Designing a minibinder against a diguanylate cyclase

The binder covers a patch of a Rhodopseudomonas diguanylate cyclase where largely hydrophobic strands lie beside a helix and the acidic loop leading into it. All structures and binding outcomes here come from computation, and none is measured.

Target: MARSRRNGTPVALVAFDLDHFKAINDTGGHATGDRVLQVFAEVCGRILRPGDLIGRIGGEKFAAIMPGSGIEAGYALAERVRKAVAEAGAIVDGSPVNCTVSGGVVASSAPDDDIYALLRQADIGLYRAKSLGRDRIECFGTTNQSHAA

Starting binder, 63 residues: SEDDEEDFELFGLFVLAVIFLIQQFENGKISKETAKAQIRKLSKNSPEYPDAEEMLDRYLEKQ

The two are predicted to dock like this:
């Protein structure tokens, strides 16, 4: 029997921001920055699943929506993206660029929840990821995930 | 400016959210009425983006 909508189909949203993107442009020019954006998109296309969405929402900022994923699955997928970006972005067109990405993850139990509120929550996690040293994924509402104790 | 950057981010998210809602409708996860209600909610929060609501209405009419 198909599950009812009352059981809550989870949806995760991730806000990604490429670390130090202005510096990459300043050092390698806009062509290098454009290639880095392409690398990020290619990584996402390889790792995100059918039914997942990714969109550019700023100069170096992206949002992903992952239907059917709760917070743990959303974090795991975002972490896979982060690791793959660090690998693929180390050398870009033969030059050492060492691009990384930071991300913030949130999950909701319903796909019709307010998507703007979800982005704001993911942005809190993203800000936390940047303040803790970048190249990391943080979940909204937790202080333990990346805590250095 | 930061206001201009936030507006740009909200437009990008608006587009992504419309695509997401269409996809959820196509996959049977939400009803047509729910998809239209959510699009109208998105449009009210971003009144400068009326074209996506019209595109959704055209898409929903083809079924």
């Amino acid at each position: 029997m198909a599950r009812s909508r009352r059981n809550g189909t989870p949806v995760a949203l991730v806000a990604f921001d490429l670390d130090h993107f202005k510096a990459i442009n300043d050092t390698g020019g806009h062509a290098t920055g454009d290639r880095v954006l392409q690398v990020f998109a290619e990584v996402c296309g390889r790792i995100l699943r059918p039914g997942d969405l990714i969109g550019r929402i700023g100069g170096e900022k992206f949002a992903a929506i992952m239907p059917g994923s709760g917070i743990e699955a959303g974090y795991a997928l975002a972490e896979r993206v982060r690791k793959a970006v660090a690998e693929a972005g180390a050398i870009v067109d033969g030059s050492p660029v060492n691009c990384t990405v930071s991300g913030g993850v949130v999950a909701s139990s319903a796909p019709d929840d307010d998507i703007y509120a979800l982005l704001r929550q993911a942005d809190i996690g993203l800000y936390r990821a940047k303040s803790l040293g970048r190249d990391r994924i943080e979940c909204f509402g937790t202080t333990n995930q990346s805590h250095a104790a | 400016s930061e206001d201009d950057e936030e507006d740009f981010e909200l437009f990008g998210l608006f587009v992504l959210a419309v695509i997401f809602l269409i996809q959820q409708f196509e996959n049977g996860k939400i009803s047509k009425e729910t998809a239209k209600a959510q699009i109208r909610k998105l449009s009210k929060n971003s009144p400068e983006y009326p074209d996506a609501e019209e595109m959704l209405d055209r898409y929903l009419e083809k079924q």

At the start, the binder's first helix lies across the target's strands, while its second helix and the following loop meet target D112, D114 and Y116. Every substitution is in the binder, and each mutant is made from and compared with the running best, initially the starting design.

1. With L16Y and Q23Y, is the binder predicted to hold the target more firmly? Prediction: No, less firmly. In the first helix, L16 rests on target L53, A63 and I65, and Q23 on G51 and L53. The mutant has no reliable pose, so its contacts are unknown, but a tyrosine hydroxyl may suit this greasy surface poorly.

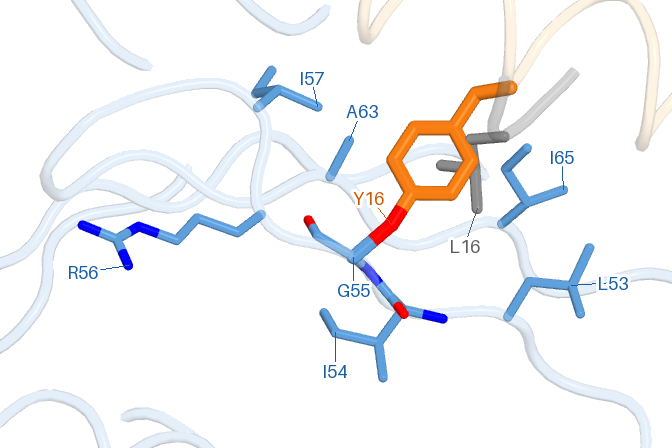
L16Y near target L53, A63 and I65, with the old side chain gray, the new one orange and target residues blue. Dashes in these pictures mark polar contacts in a single prediction; the description keeps to bonds found in a majority of the models.

2. Judge the F14V, F20W, Q23A mutant: does predicted binding drop? Prediction: Yes, it drops. Binder F14 only grazes target Y116, but F20 covers V11, L53, I65 and P67. No dependable pose emerges. Tryptophan may be too bulky there, and alanine may leave target L53 less covered.

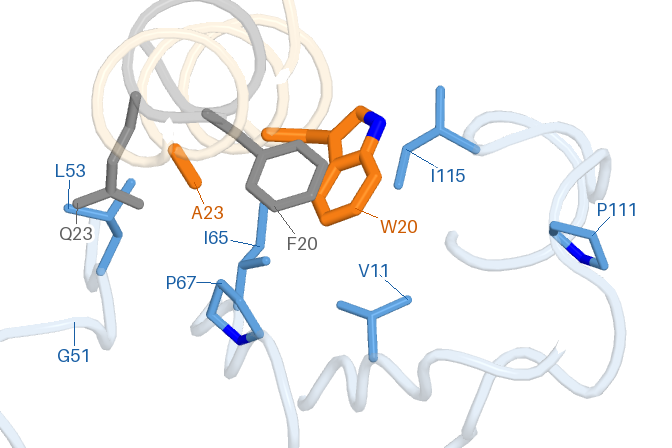
F20W and Q23A near target V11, L53, I65 and P67.

3. Do F20E and S46M improve, impair or maintain predicted binding? Prediction: They likely impair it. Glutamate brings a charge to F20's hydrophobic site, and methionine removes the hydroxyl that bonds loop residue S46 to target Y116. Either could explain the uncertain pose. The starting design remains the running best.

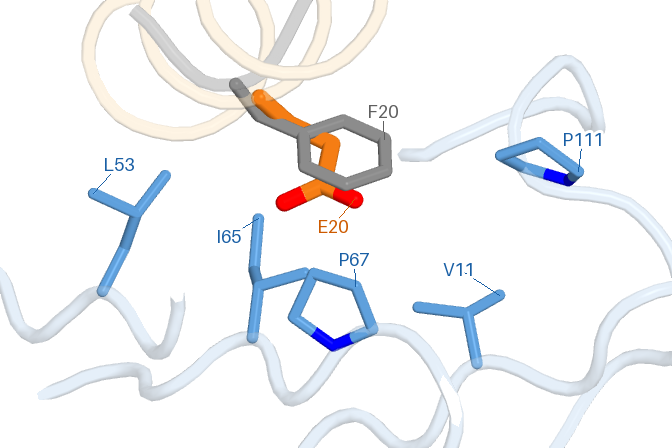
F20E, laid onto the earlier pose, near target L53, I65 and P67.

4. Are L13Y and I19Q expected to hurt or help binding? Prediction: They help. Binder L13 touches target I115, Y116 and L119. Tyrosine gives up I115, reaches I57 and A63, and hydrogen-bonds to D123, plausibly suiting a hydrophobic site with a polar rim. This seems to outweigh position 19 drawing away from target L53 and S46 losing its bond to Y116. Both substitutions carry forward.

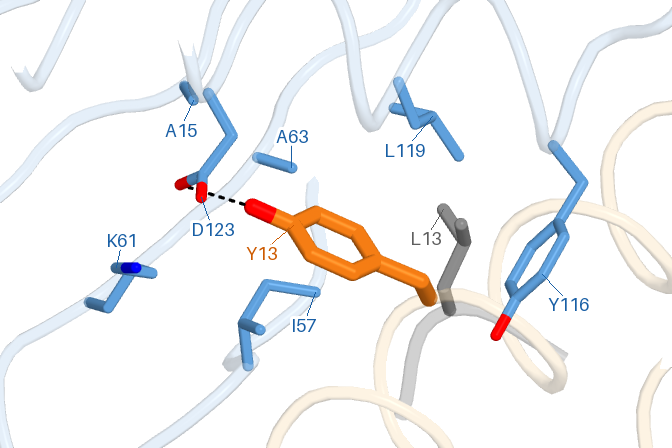
L13Y among target I57, A63, Y116, L119 and D123.

5. Is the L16F, F20P, S46E mutant predicted to bind more weakly than the running best, or more strongly? Prediction: Much more weakly, most likely. Its pose is unresolved. Proline removes F20's ring and can distort the helix, which may mask any effect of enlarging L16 or charging S46, now scarcely touching target Y116.

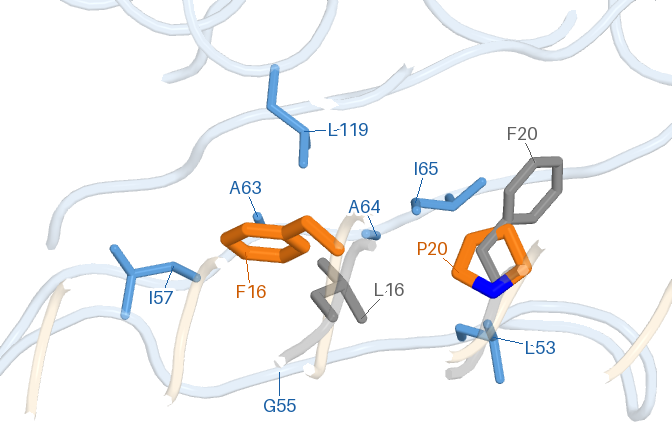
L16F and F20P, laid onto the earlier pose, near target L53, A63 and I65.

6. Do E9I, L16F and L21Y give a firmer modelled hold? Prediction: Yes, firmer. Binder F16 keeps leucine's partners and adds target I54, G55, I57, A64 and L119, apparently filling the hydrophobic floor better. Y21 meets target I115 and hydrogen-bonds to the D113 backbone, where leucine has no lasting contact. I9 still touches target I57 and K61 but forfeits the salt bridge. All three carry forward.

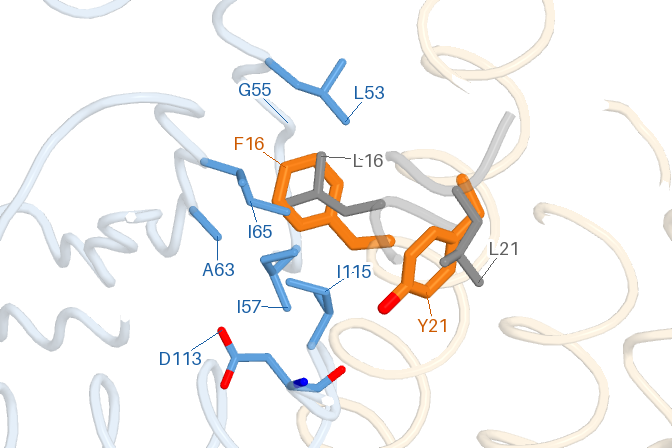
L16F and L21Y near target L53, I57, I65, D113 and I115.

7. Consider L10Y, Y21L and Y49L: does predicted binding fall? Prediction: Yes, it falls. Position 10 trades its backbone hydrogen bond to target Y116 for contact with R120. L21 loses target D113 and I115, while L49, in the binder's loop, touches Y116 without tyrosine's hydrogen bond. The lost polar links may explain the decline.

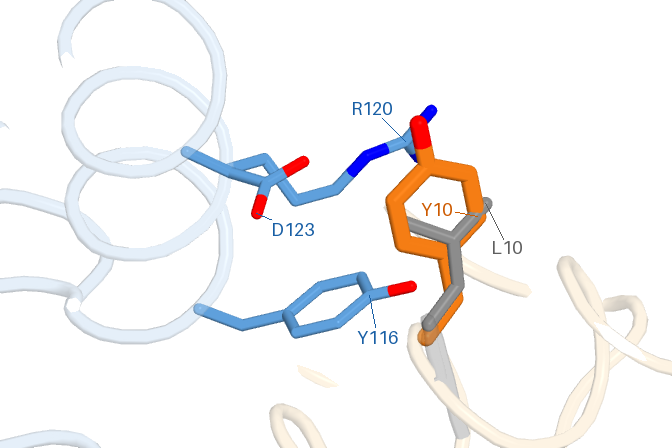
L10Y near target Y116, R120 and D123.

8. Estimate whether I9E, Y13W and F16L improve, impair or maintain binding. Prediction: They likely impair it greatly. Binder E9 regains the salt bridge to target K61, though near the like charge of D123. W13 lacks tyrosine's bond to D123, and L16 loses target G55, I57, A64 and L119. Together these changes probably loosen the center of the interface.

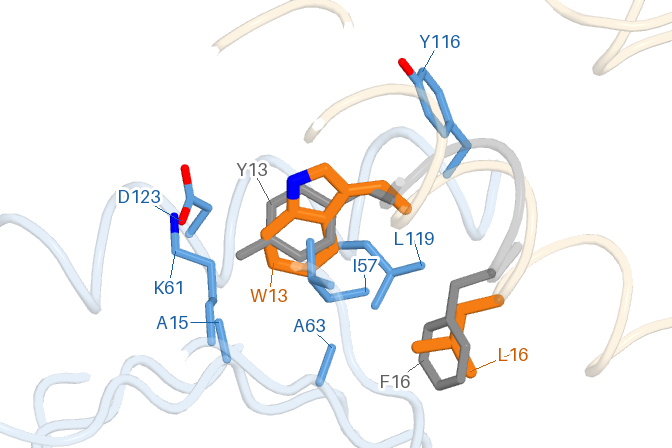
Y13W and F16L near target I57, A63, L119 and D123.

9. Say whether F14Y and Y49L hurt or help modelled binding. Prediction: They hurt. Both binder positions still touch target Y116, but the added hydroxyl at 14 finds no target partner and leucine at 49 cannot hydrogen-bond. The bonds from binder L10 to Y116 and Y21 to D113 also vanish, suggesting a shifted fit.

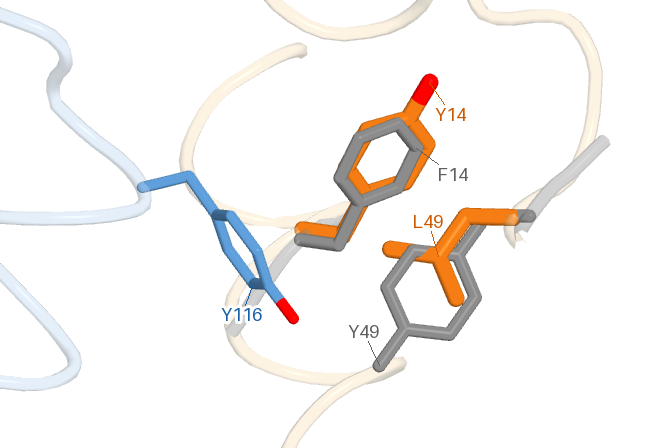
Y49L and F14Y beside target Y116.

10. Would the I9E, I39V mutant be expected to bind more weakly or more strongly? Prediction: More strongly, most likely. Binder E9 gives up contact with target I57 but restores the salt bridge to K61. Position 39, in the second helix, makes no lasting target contact either way. Charge pairing is thus the likelier cause, offsetting Y21's lost bond to target D113. Both substitutions carry forward.

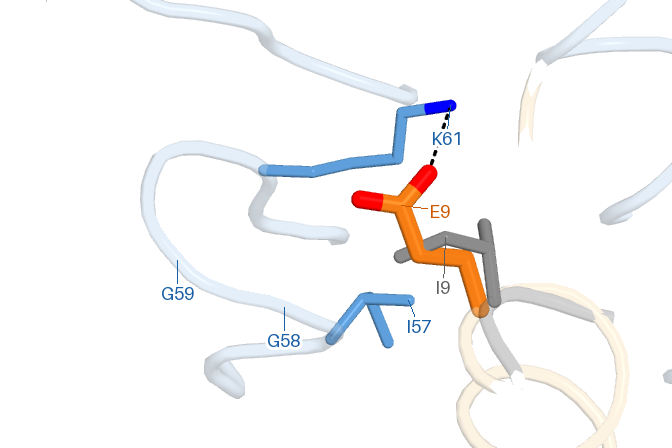
I9E near target I57 and K61.

11. With D4E, E9N and L42F, is the predicted grip firmer? Prediction: No, less firm. Binder position 4 stays clear of the target, and neutral N9 loses the salt bridge to target K61. F42 settles against target D114 and Y116, which leucine only brushes, but binder Y49 leaves Y116, perhaps crowded out.

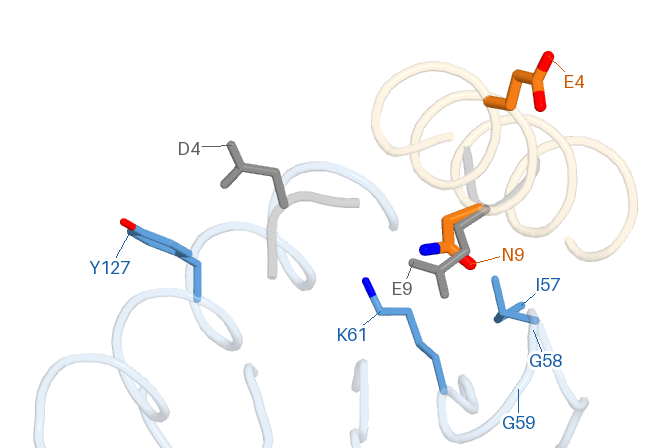
E9N and D4E, with target I57, K61 and Y127.

12. Judge F16W, F20L and Q23L: does computed binding drop? Prediction: Yes, sharply. The mutant cannot be placed reliably. Tryptophan may overfill F16's site on the target's strands, while leucine may underfill F20's against I65, P67 and I115. The effect of L23, replacing a contact with target L53, is unknown.

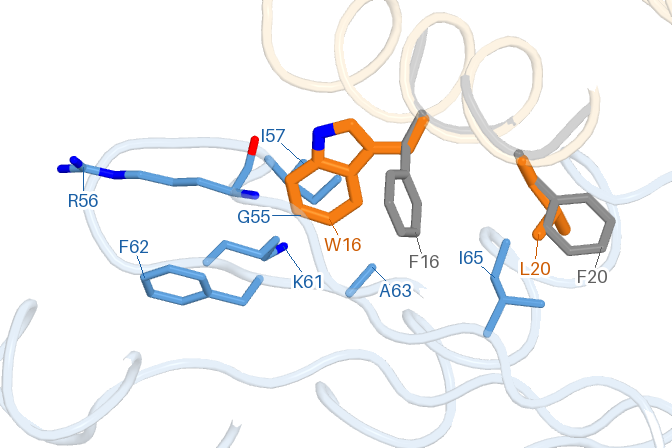
F16W and F20L, laid onto the earlier pose, near target I57, A63 and I65.

13. Do F8R and Q23R improve, impair or maintain predicted binding? Prediction: They likely improve it. Binder F8 only skims target I57, and R8 has no lasting contact. R23 leans on target L53 as glutamine does. The contacts do not explain the gain, though arginine generally suits exposed positions. Both substitutions carry forward.

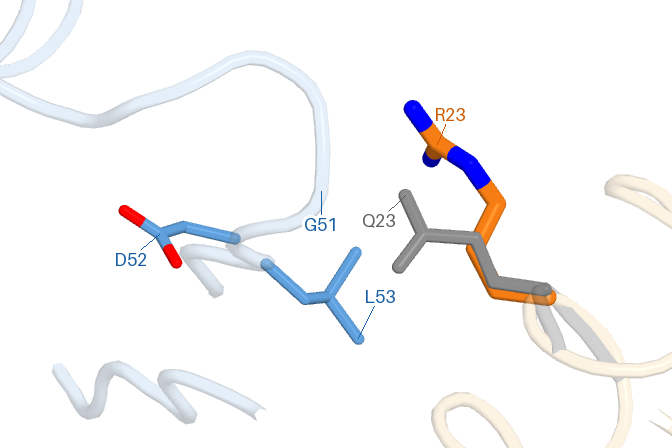
Q23R near target G51, D52 and L53.

14. Are Y21H and N45E expected to hurt or help binding? Prediction: They hurt badly. The smaller H21 hardly reaches target I115. In the second helix, N45's hydrogen bond to target D114 gives way to neighboring negative charges, which probably repel. Binder Y49 also loses its hold on target Y116.

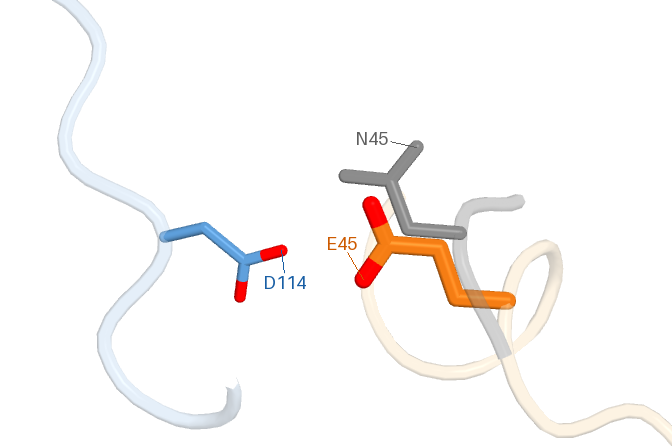
N45E beside target D114.

15. Is the F16L, L42A mutant predicted to bind more weakly or more strongly? Prediction: Far more weakly, most likely. Binder L16 loses target I54, G55, I57 and A64. A42 touches target Y116, but binder L10 and Y49 lose their hydrogen bonds to it. New bonds from Y21 to the target backbone apparently cannot compensate.

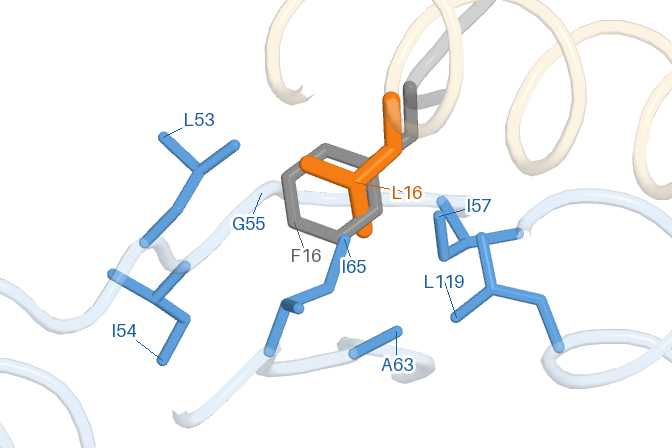
F16L over target L53, G55, I57 and I65.

16. Do E9H and L10N give a firmer modelled hold? Prediction: No, less firm. Binder H9 touches target I57 and K61 without a salt bridge. N10 only brushes target Y116 and R120, losing L10's backbone bond to the former and packing against the latter. Either loss could matter.

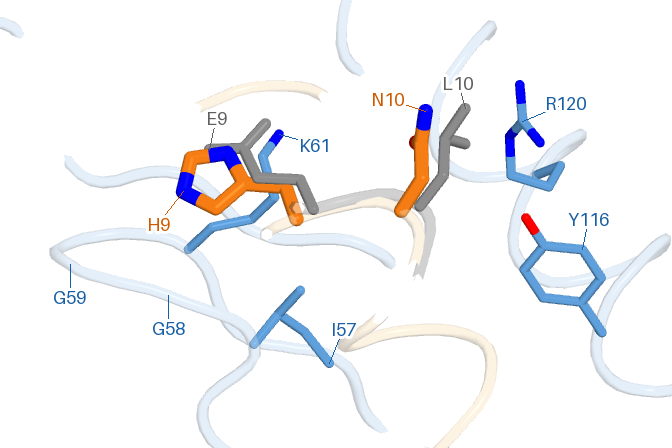
E9H and L10N near target K61, Y116 and R120.

17. Consider F16L, Q38K and Y49I: does predicted binding fall? Prediction: Yes, steeply. Binder L16 again covers less of the strands, and I49 leaves target Y116, although E48 now hydrogen-bonds to it. K38 merely grazes target P111. Every F16L mutant suffers a large predicted loss, which implicates the missing ring, though none tests it alone.

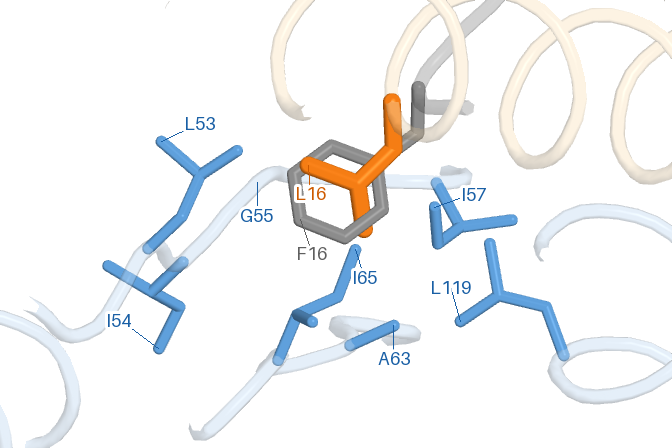
F16L among target L53, I57, A63 and L119.

The overall best is mutant 13, carrying F8R, L13Y, L16F, I19Q, L21Y, Q23R and I39V. It has a confidently modelled interface and is predicted to bind far better than the start.

Final binder: SEDDEEDRELFGYFVFAVQFYIRQFENGKISKETAKAQVRKLSKNSPEYPDAEEMLDRYLEKQ

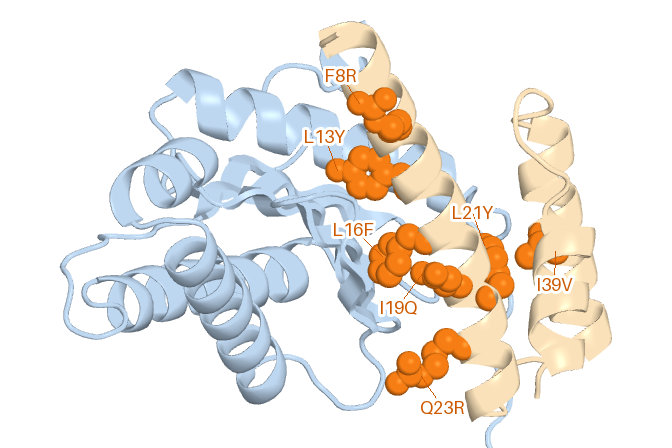
The final complex, target pale blue and binder pale orange, with side chains that differ from the start as orange spheres.

What does this target want? Since substitutions come in groups, individual roles are inferred. The predictions favor an aromatic face on the binder's first helix: F16 on the hydrophobic floor around target L53, I57, A63 and I65, F20 against I65, P67 and I115, Y21 on I115, and Y13 reaching D123 with its hydroxyl. Around this core, they favor acidic E9 opposite target K61, neutral N45 bonding to D114, and L10 and Y49 holding Y116. They disfavor leucine at binder position 16, tryptophan at 13, 16 or 20, a charge, proline or smaller side chain at 20, aliphatic replacements for Y49, and an acid facing target D114.